Nanobody substitutions against a bacterial DUF309 domain-containing protein

Target sequence: MHDEARMEDLFLRGLEAYHSGEYFDAHEHWEDLWSDYHFEDRRFIQGLIQMSVSFFHLQNKNLNGAKGLLRKCLEKFDDYSGVQRNIDVDSLKECLITIQKEYVKIDNSSNFNWDLIPELI

Starting nanobody, numbered sequentially along the chain: EVQLVESGGGLVQPGGSLTLSCAASGSTIRGYTAAWYRQAPGKKRELVAGISSLGYTAYADSVKGRFTISRDNAKNSVYLQMNSLRAEDTAVYYCAVQRSPLTDDEHWGQGTLVTVSS

Predicted structure:
Amino acid sequence: MHDEARMEDLFLRGLEAYHSGEYFDAHEHWEDLWSDYHFEDRRFIQGLIQMSVSFFHLQNKNLNGAKGLLRKCLEKFDDYSGVQRNIDVDSLKECLITIQKEYVKIDNSSNFNWDLIPELI
Amino acid sequence: EVQLVESGGGLVQPGGSLTLSCAASGSTIRGYTAAWYRQAPGKKRELVAGISSLGYTAYADSVKGRFTISRDNAKNSVYLQMNSLRAEDTAVYYCAVQRSPLTDDEHWGQGTLVTVSS
Repeated sequence: MHDEARMEDLFLRGLEAYHSGEYFDAHEHWEDLWSDYHFEDRRFIQGLIQMSVSFFHLQNKNLNGAKGLLRKCLEKFDDYSGVQRNIDVDSLKECLITIQKEYVKIDNSSNFNWDLIPELI
Repeated sequence: EVQLVESGGGLVQPGGSLTLSCAASGSTIRGYTAAWYRQAPGKKRELVAGISSLGYTAYADSVKGRFTISRDNAKNSVYLQMNSLRAEDTAVYYCAVQRSPLTDDEHWGQGTLVTVSS
């Protein structure tokens, strides 16, 4: 088994699932990475997991669960700035703060503006 | 609920060695990720070494080649072998385990003091 190759594959499969709107699958790939291995930016990966599960809760009409996971992911991303794994974390944090405000504003998940969801570039 | 107890700390001369042990009770730590952290007076707590549920390890640059983390799931324990100790390794050392990235539920021990002094 080539550990570095599998770690990269798990990360990239999580990205692919995320960009396809498959947030449960994204979190599963990233959770495998987080759980199976130990590496320097595990806290950043934990943030990605929490973010994807926040959006998964939205898809499943659980706005309260979505709010909790979004707060947690922002706490993880606070440890980072600039570019991490080719992702502009500063821009990501700004997008997530906007989403957090939207979560407060809406009564239920069916009113969420899905155009707010950032691409991870 | 997992409970952790560290042991093996003490006073040691520079260049010496210590083995820290972290004994878990309440539940098995099989399936948990585990880590050793340390905190020197006036400093932030820092990761020293981590070991995944599958046994993959990572180390802080300051301890690479000198420290070795290991786990023994049958004994429900995590270990830190510390060799070639330096004064800057002086700190309280903490063991922590975590099962899920979703809950932020880390389980921590009370710490064990390591003092490296001539």

All structures and binding outcomes described here were predicted by computation, and none was measured.

Step 1. The substitution A58H, in the binder's CDR2, was computed to be favorable. Alanine had reached only target H38, whereas histidine lay along the target loop formed by H38, F39 and E40. The larger, polar ring probably helped by covering surface that a methyl group left open. This variant became the running best.

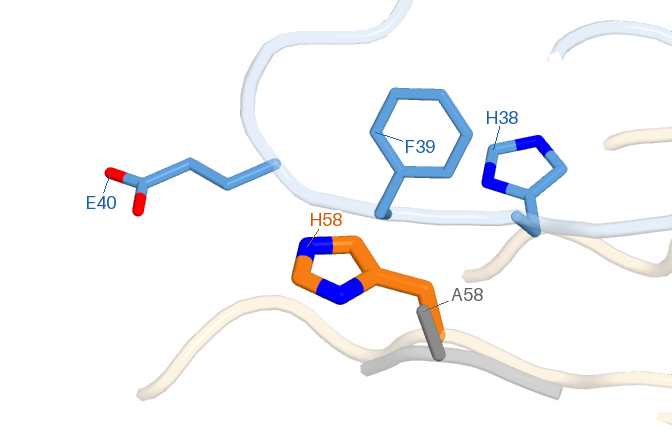
Binder A58H beside target H38, F39 and E40, with the old side chain in gray, the new one in orange and target residues in blue. In every panel, a dashed line is a polar contact in that particular model; the description keeps to bonds found in a majority of the models.

Step 2. In CDR3, Q98N was computed to be unfavorable and was dropped. The shorter amide still rested against target W34, and binder H58 gained a hydrogen bond to the backbone of target E40. However, binder T33 came away from target W34 and binder P101 from target Q46, so the cost may have lain in looser packing nearby.

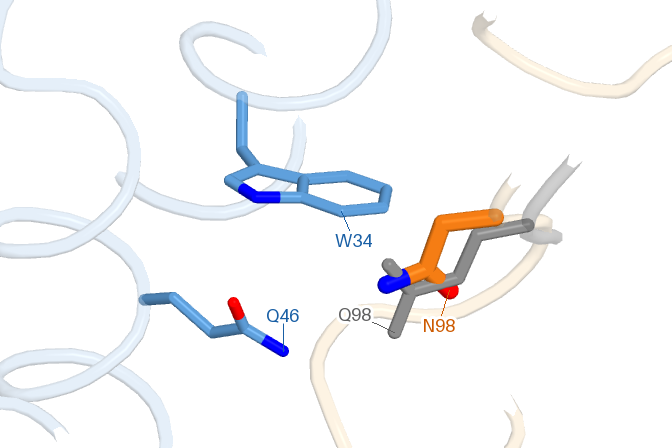
Binder Q98N with target W34 and Q46.

Step 3. S100G, also in CDR3, was computed to be unfavorable, so serine stayed. It had only grazed target W34, and glycine made similarly marginal contact with target W34 and Q46. These contacts did not explain the result, although glycine may have made the loop more flexible and costlier to order.

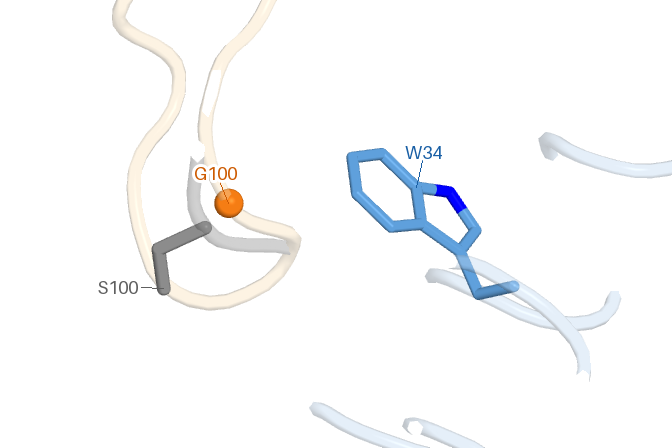
Binder S100G near target W34.

Step 4. The computed effect of Y56R, in CDR2, was unfavorable. Tyrosine had hydrogen-bonded to target D3 and lain against both D3 and Y37. Arginine formed a salt bridge with that aspartate and stayed against target Y37, but binder S53 lost a hydrogen bond to the backbone of target S35, and binder P101 lost its packing against target Q46. In this background the new charge pair apparently did not repay those losses, and tyrosine was kept.

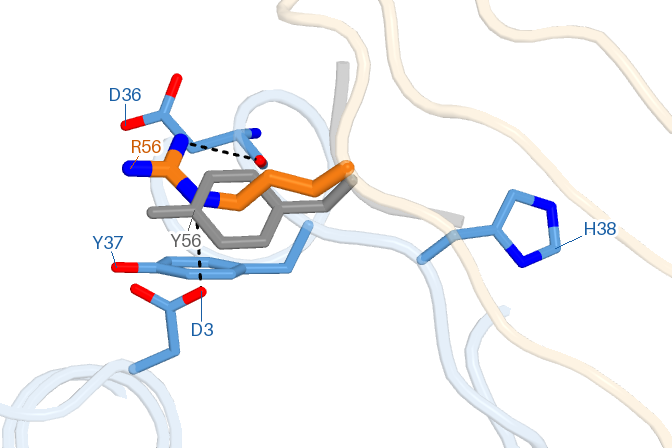
Binder Y56R among target D3, D36, Y37 and H38.

Step 5. Combined as Y56R/Q98N/S100G, the preceding substitutions were computed to be strongly unfavorable and were discarded. The nanobody shifted on the target, leaving R56 without a stable partner, while N98 still met target W34 and G100 only brushed it. Binder T33 lost its packing against target W34 and R42, and binder S52 its hydrogen bond to the backbone of target D36. The damage thus extended beyond the substituted positions.

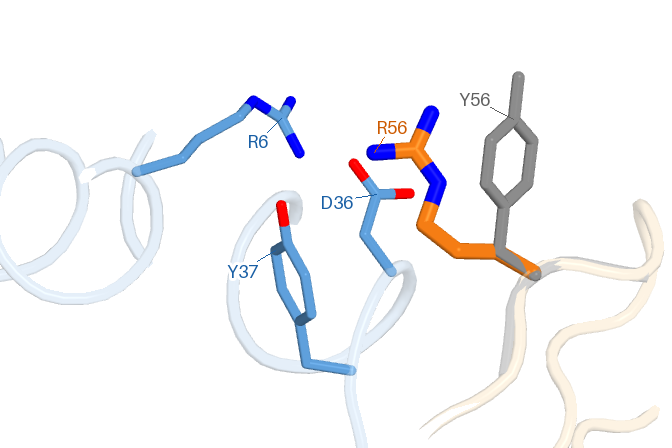
Binder Y56R with target R6, D36 and Y37, the old binder superposed on the new pose.

Step 6. S52Q, in CDR2, was computed to be strongly unfavorable. Serine had sat against target D36 and Y37, hydrogen-bonding to the D36 backbone, and with glutamine the nanobody could not be placed reliably. A hydroxyl bonded to the target's main chain implies a close approach, which probably left too little room for a longer side chain. The running best was unchanged.

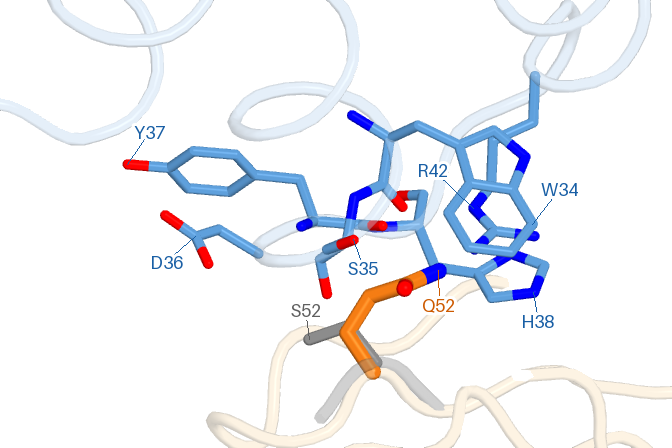
Binder S52Q overlaid on the earlier pose, with target W34 through H38 and R42.

Step 7. For T33Q/S52R/Y56V, spanning CDR1 and CDR2, the computed outcome was markedly unfavorable. Binder T33 had contacted target W34 and hydrogen-bonded to target R42, whereas glutamine bonded to target S35. Binder R52 exchanged serine's backbone bond for salt bridges with target D32 and D36, and V56 kept none of tyrosine's contacts. Binder Q98 gained a hydrogen bond to target R42, but binder S53, L54 and H58 all lost interactions. New salt bridges were evidently not enough to offset the rearrangement, and the set was dropped.

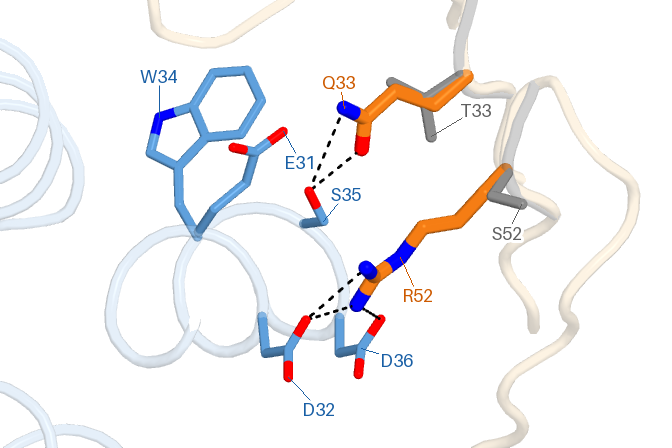
Binder S52R and T33Q near target D32, W34, S35 and D36, the old binder superposed on the new pose.

Step 8. Q98R was computed to be strongly unfavorable and was not retained. Glutamine had leaned on target W34, but the arginine variant gave no dependable binding mode. Arginine can stack on tryptophan, yet here its length, or its positive charge in the vicinity of target R42, may have been hard to accommodate.

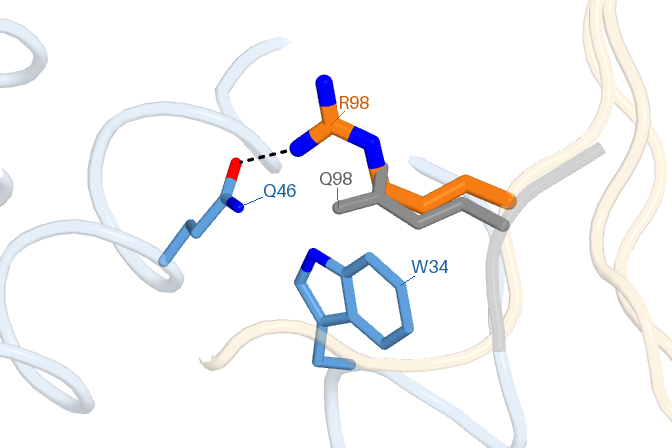
Binder Q98R with target W34 and Q46.

Step 9. In CDR1, T33Y was computed to be highly unfavorable, and threonine stayed. Tyrosine still touched target R42 and found a hydrogen bond to target H38, but gave up threonine's bond to R42 and its contact with target W34. Binder H58 also withdrew from target F39 and E40, suggesting that the bulky ring disturbed the fit along that loop.

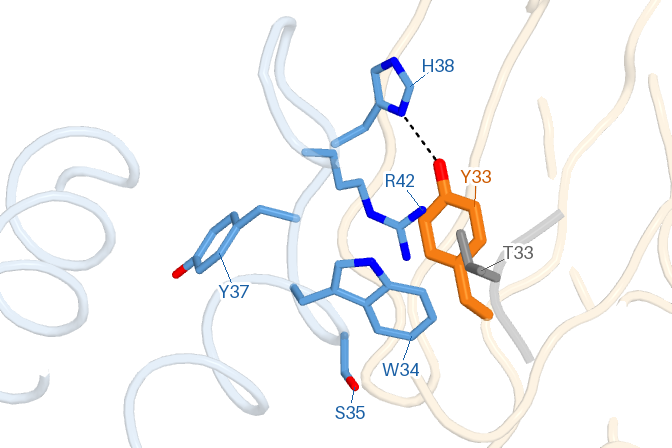
Binder T33Y among target W34, S35, Y37, H38 and R42.

Step 10. Q98Y was computed to be unfavorable by a wide margin and was set aside. Like glutamine, tyrosine lay against target W34, but binder T33 lost its own contact with that tryptophan. This modest change hardly accounted for so large a penalty, though together with Q98R it suggested limited room at binder position 98.

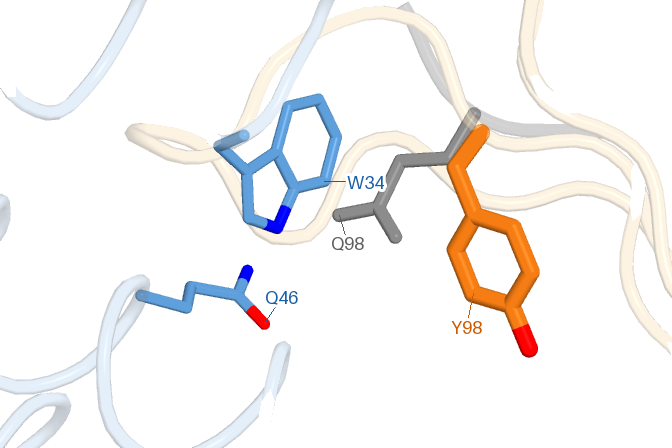
Binder Q98Y beside target W34 and Q46.

Step 11. Together, L54T/H58D/S100G were computed to be unfavorable. Threonine lost the contact that binder L54 had made with target D36, and G100 only skimmed target W34 and Q46. Binder D58 stayed against target H38 and hydrogen-bonded to target H2, but lacked histidine's reach to F39 and E40. Binder Q98 gained a bond to target R42, while binder T33, S52 and S53 lost interactions. No single substitution could be blamed, and the running best still carried only A58H.

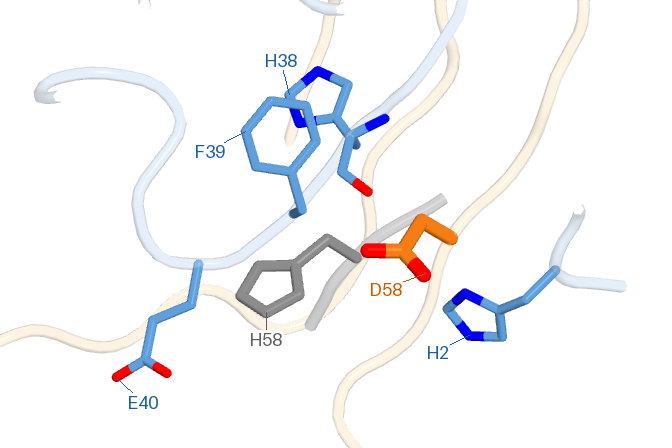
Binder H58D with target H2, H38, F39 and E40.

Step 12. The set S52Y/T57Y/P101W was computed to be strongly unfavorable and was discarded. In CDR3, P101 had nestled among target E31, W34, Q46 and I49, its backbone hydrogen-bonded to target Q46 and Q50. Tryptophan lay instead against target H27, E31 and V53, without those bonds. Binder Y52 turned from target D36 and Y37 toward H38 and R42, and Y57 lost threonine's faint touch on target H38. Losing the compact, rigid proline was a plausible cause, but its effect could not be separated from the others.

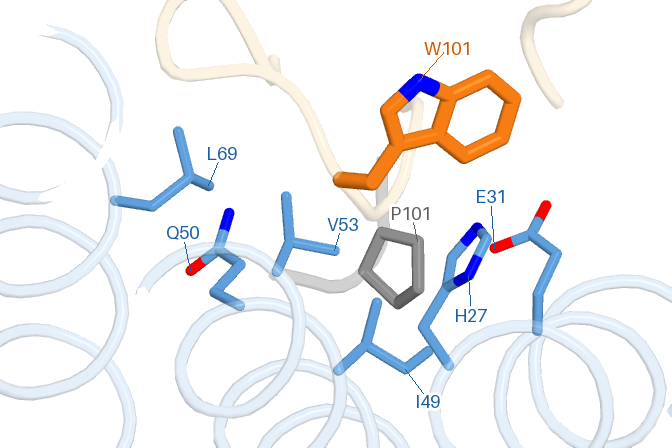
Binder P101W near target H27, E31, I49, Q50 and V53, the old binder superposed on the new pose.

Step 13. G31H/Y56R/H58D was computed to be favorable and became the running best. Binder position 31, in CDR1, had no persistent target contact before or after. Binder R56 replaced tyrosine's hydrogen bond to target D3 with a salt bridge and stayed against target Y37. Binder D58 gave up target F39 and E40 but held H38, now hydrogen-bonding to its backbone. Binder T33 moved its packing from target W34 and R42 to S35, and binder S52 lost its bond to the target D36 backbone. Since Y56R had lost alone and H58D in other company, the neighboring arginine and aspartate may have supported each other, though a contribution from H31 could not be excluded.

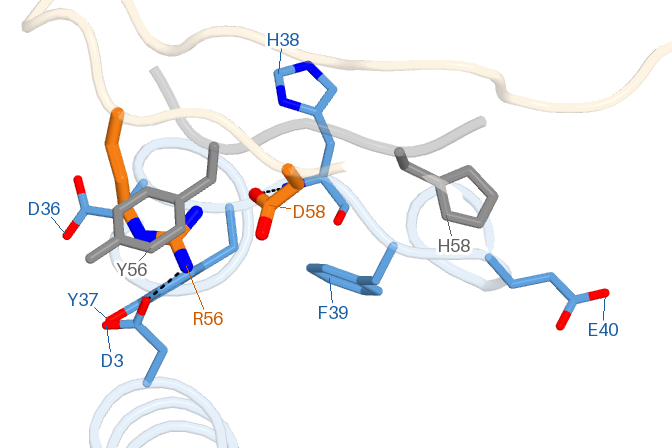
Binder Y56R and H58D with target D3 and D36 through E40.

Step 14. On this background, Q98N was computed to be favorable and was carried forward. Asparagine kept glutamine's contact with target W34, and binder L102 gained a hydrophobic contact with target I49. The same substitution had been unfavorable in step 2, so its value depended on the surrounding sequence. Perhaps the shorter side chain let CDR3 settle closer, now that binder T33 had no packing against target W34 left to lose.

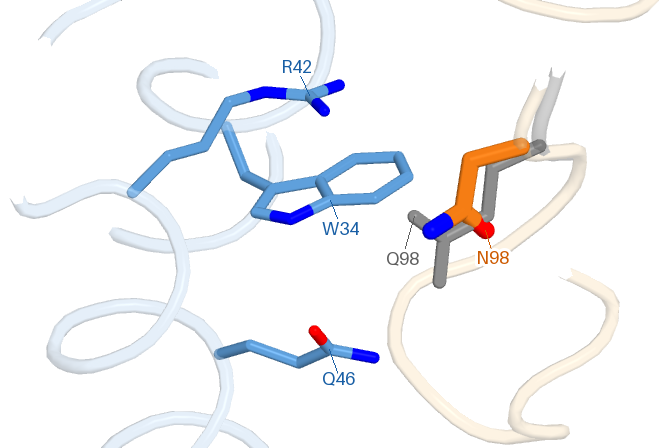
Binder Q98N with target W34, R42 and Q46.

Step 15. The computed effect of D58L was strongly unfavorable, and aspartate stayed. It had both touched target H38 and bonded to its backbone, whereas the leucine variant found no convincing placement. Leucine is roughly similar in shape but cannot hydrogen-bond through its side chain, which pointed to a need for polarity here.

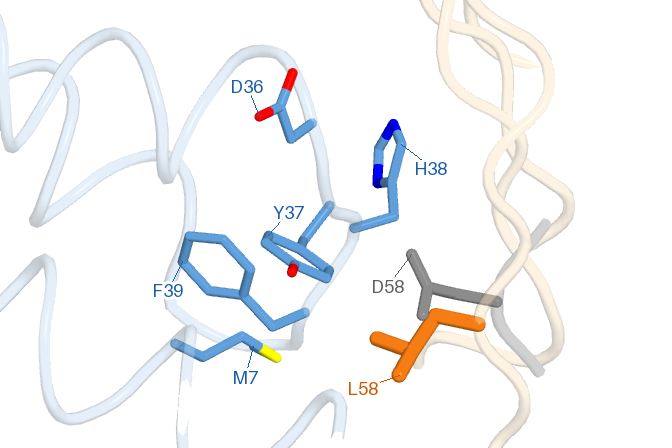
Binder D58L among target M7, D36, Y37, H38 and F39.

Step 16. D58A, which restored the starting residue, was computed to be strongly unfavorable and was dropped. Alanine still touched target H38, but the hydrogen bond to its backbone was gone. With the other contacts preserved, this was the clearest indication that the carboxylate mattered, through that bond, its charge or both.

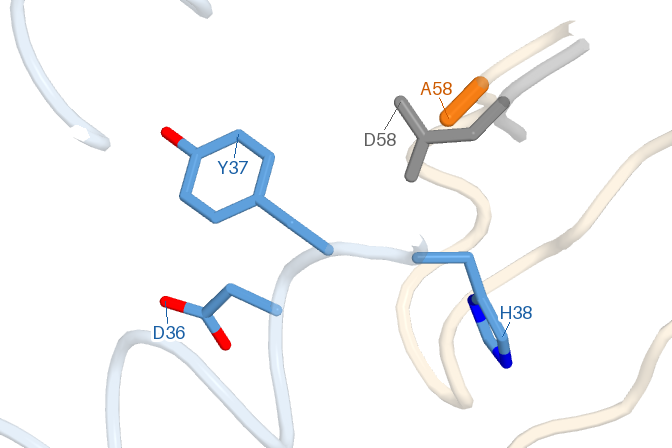
Binder D58A beside target D36, Y37 and H38.

Step 17. R56L was computed to be markedly unfavorable, leaving the running best as it was. Arginine had paired with target D3 and rested on target Y37, and with leucine no reliable complex emerged. Leucine could in principle lie against an aromatic ring, but it offered the aspartate no polar partner, which was probably the larger loss.

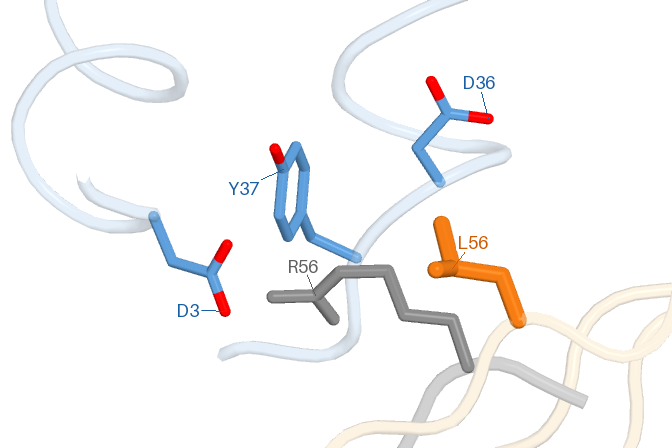
Binder R56L with target D3, D36 and Y37.

Step 18. G50N/R56Y/L102H was computed to be strongly unfavorable and was not kept. Binder G50 had lightly touched target H38, R56 had paired with target D3, and L102 had covered target I49 and V53 while its backbone bonded to target K72. The variant could not be positioned with confidence. Crowding at binder position 50, loss of the salt bridge and a polar ring on a hydrophobic patch were all possible causes.

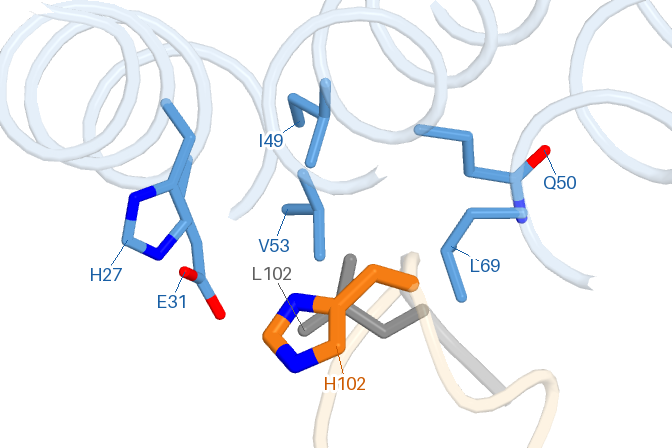
Binder L102H near target H27, E31, I49, Q50, V53 and L69.

The best design overall was that of step 14, which differed from the start by G31H/Y56R/A58D/Q98N. It was computed to be far more favorable than the starting nanobody, and its interface was predicted with confidence.

Final sequence: EVQLVESGGGLVQPGGSLTLSCAASGSTIRHYTAAWYRQAPGKKRELVAGISSLGRTDYADSVKGRFTISRDNAKNSVYLQMNSLRAEDTAVYYCAVNRSPLTDDEHWGQGTLVTVSS

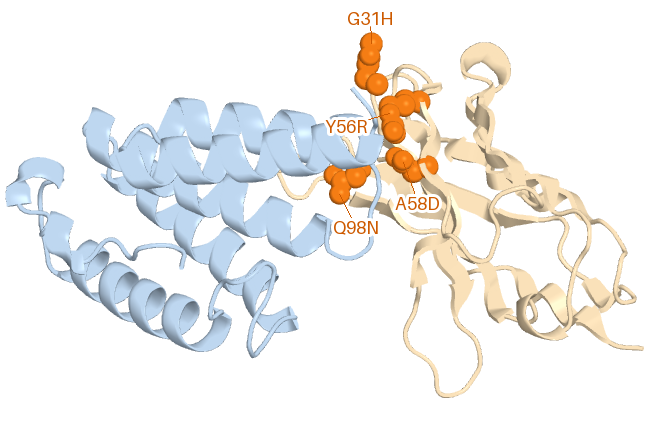
The final complex, with the target in pale blue, the binder in pale orange and side chains that differ from the start as orange spheres.

Against this target's helices, the predictions favored a closely fitted CDR3. Binder P101 sat among target E31, W34, Q46 and I49, and the hydrophobic L102 covered target I49 and V53, while their backbones bonded to target Q46, Q50 and K72. Binder D104 bonded to target Q50 and paired with K76, despite the like charge of target E75 nearby. None of these binder residues was varied alone, so the case for keeping them rested mainly on their contacts. Beside target W34, binder position 98 did best with a modest amide, asparagine in the final background, and serine was preferred to glycine at binder position 100.

Around the target's Y37 to F39 loop, the predictions favored specific polar partners: binder R56 for target D3, together with binder D58 for the backbone of target H38, and a small T33 hydrogen-bonded to target R42. The binder's framework L47 added nonpolar contact with target H38 and F39. The predictions argued against bulky side chains at binder positions 33, 52 and 98, and against aliphatic ones at 56 and 58. They also favored judging substitutions in context, since Y56R and Q98N each lost when first tried and both belonged to the best design.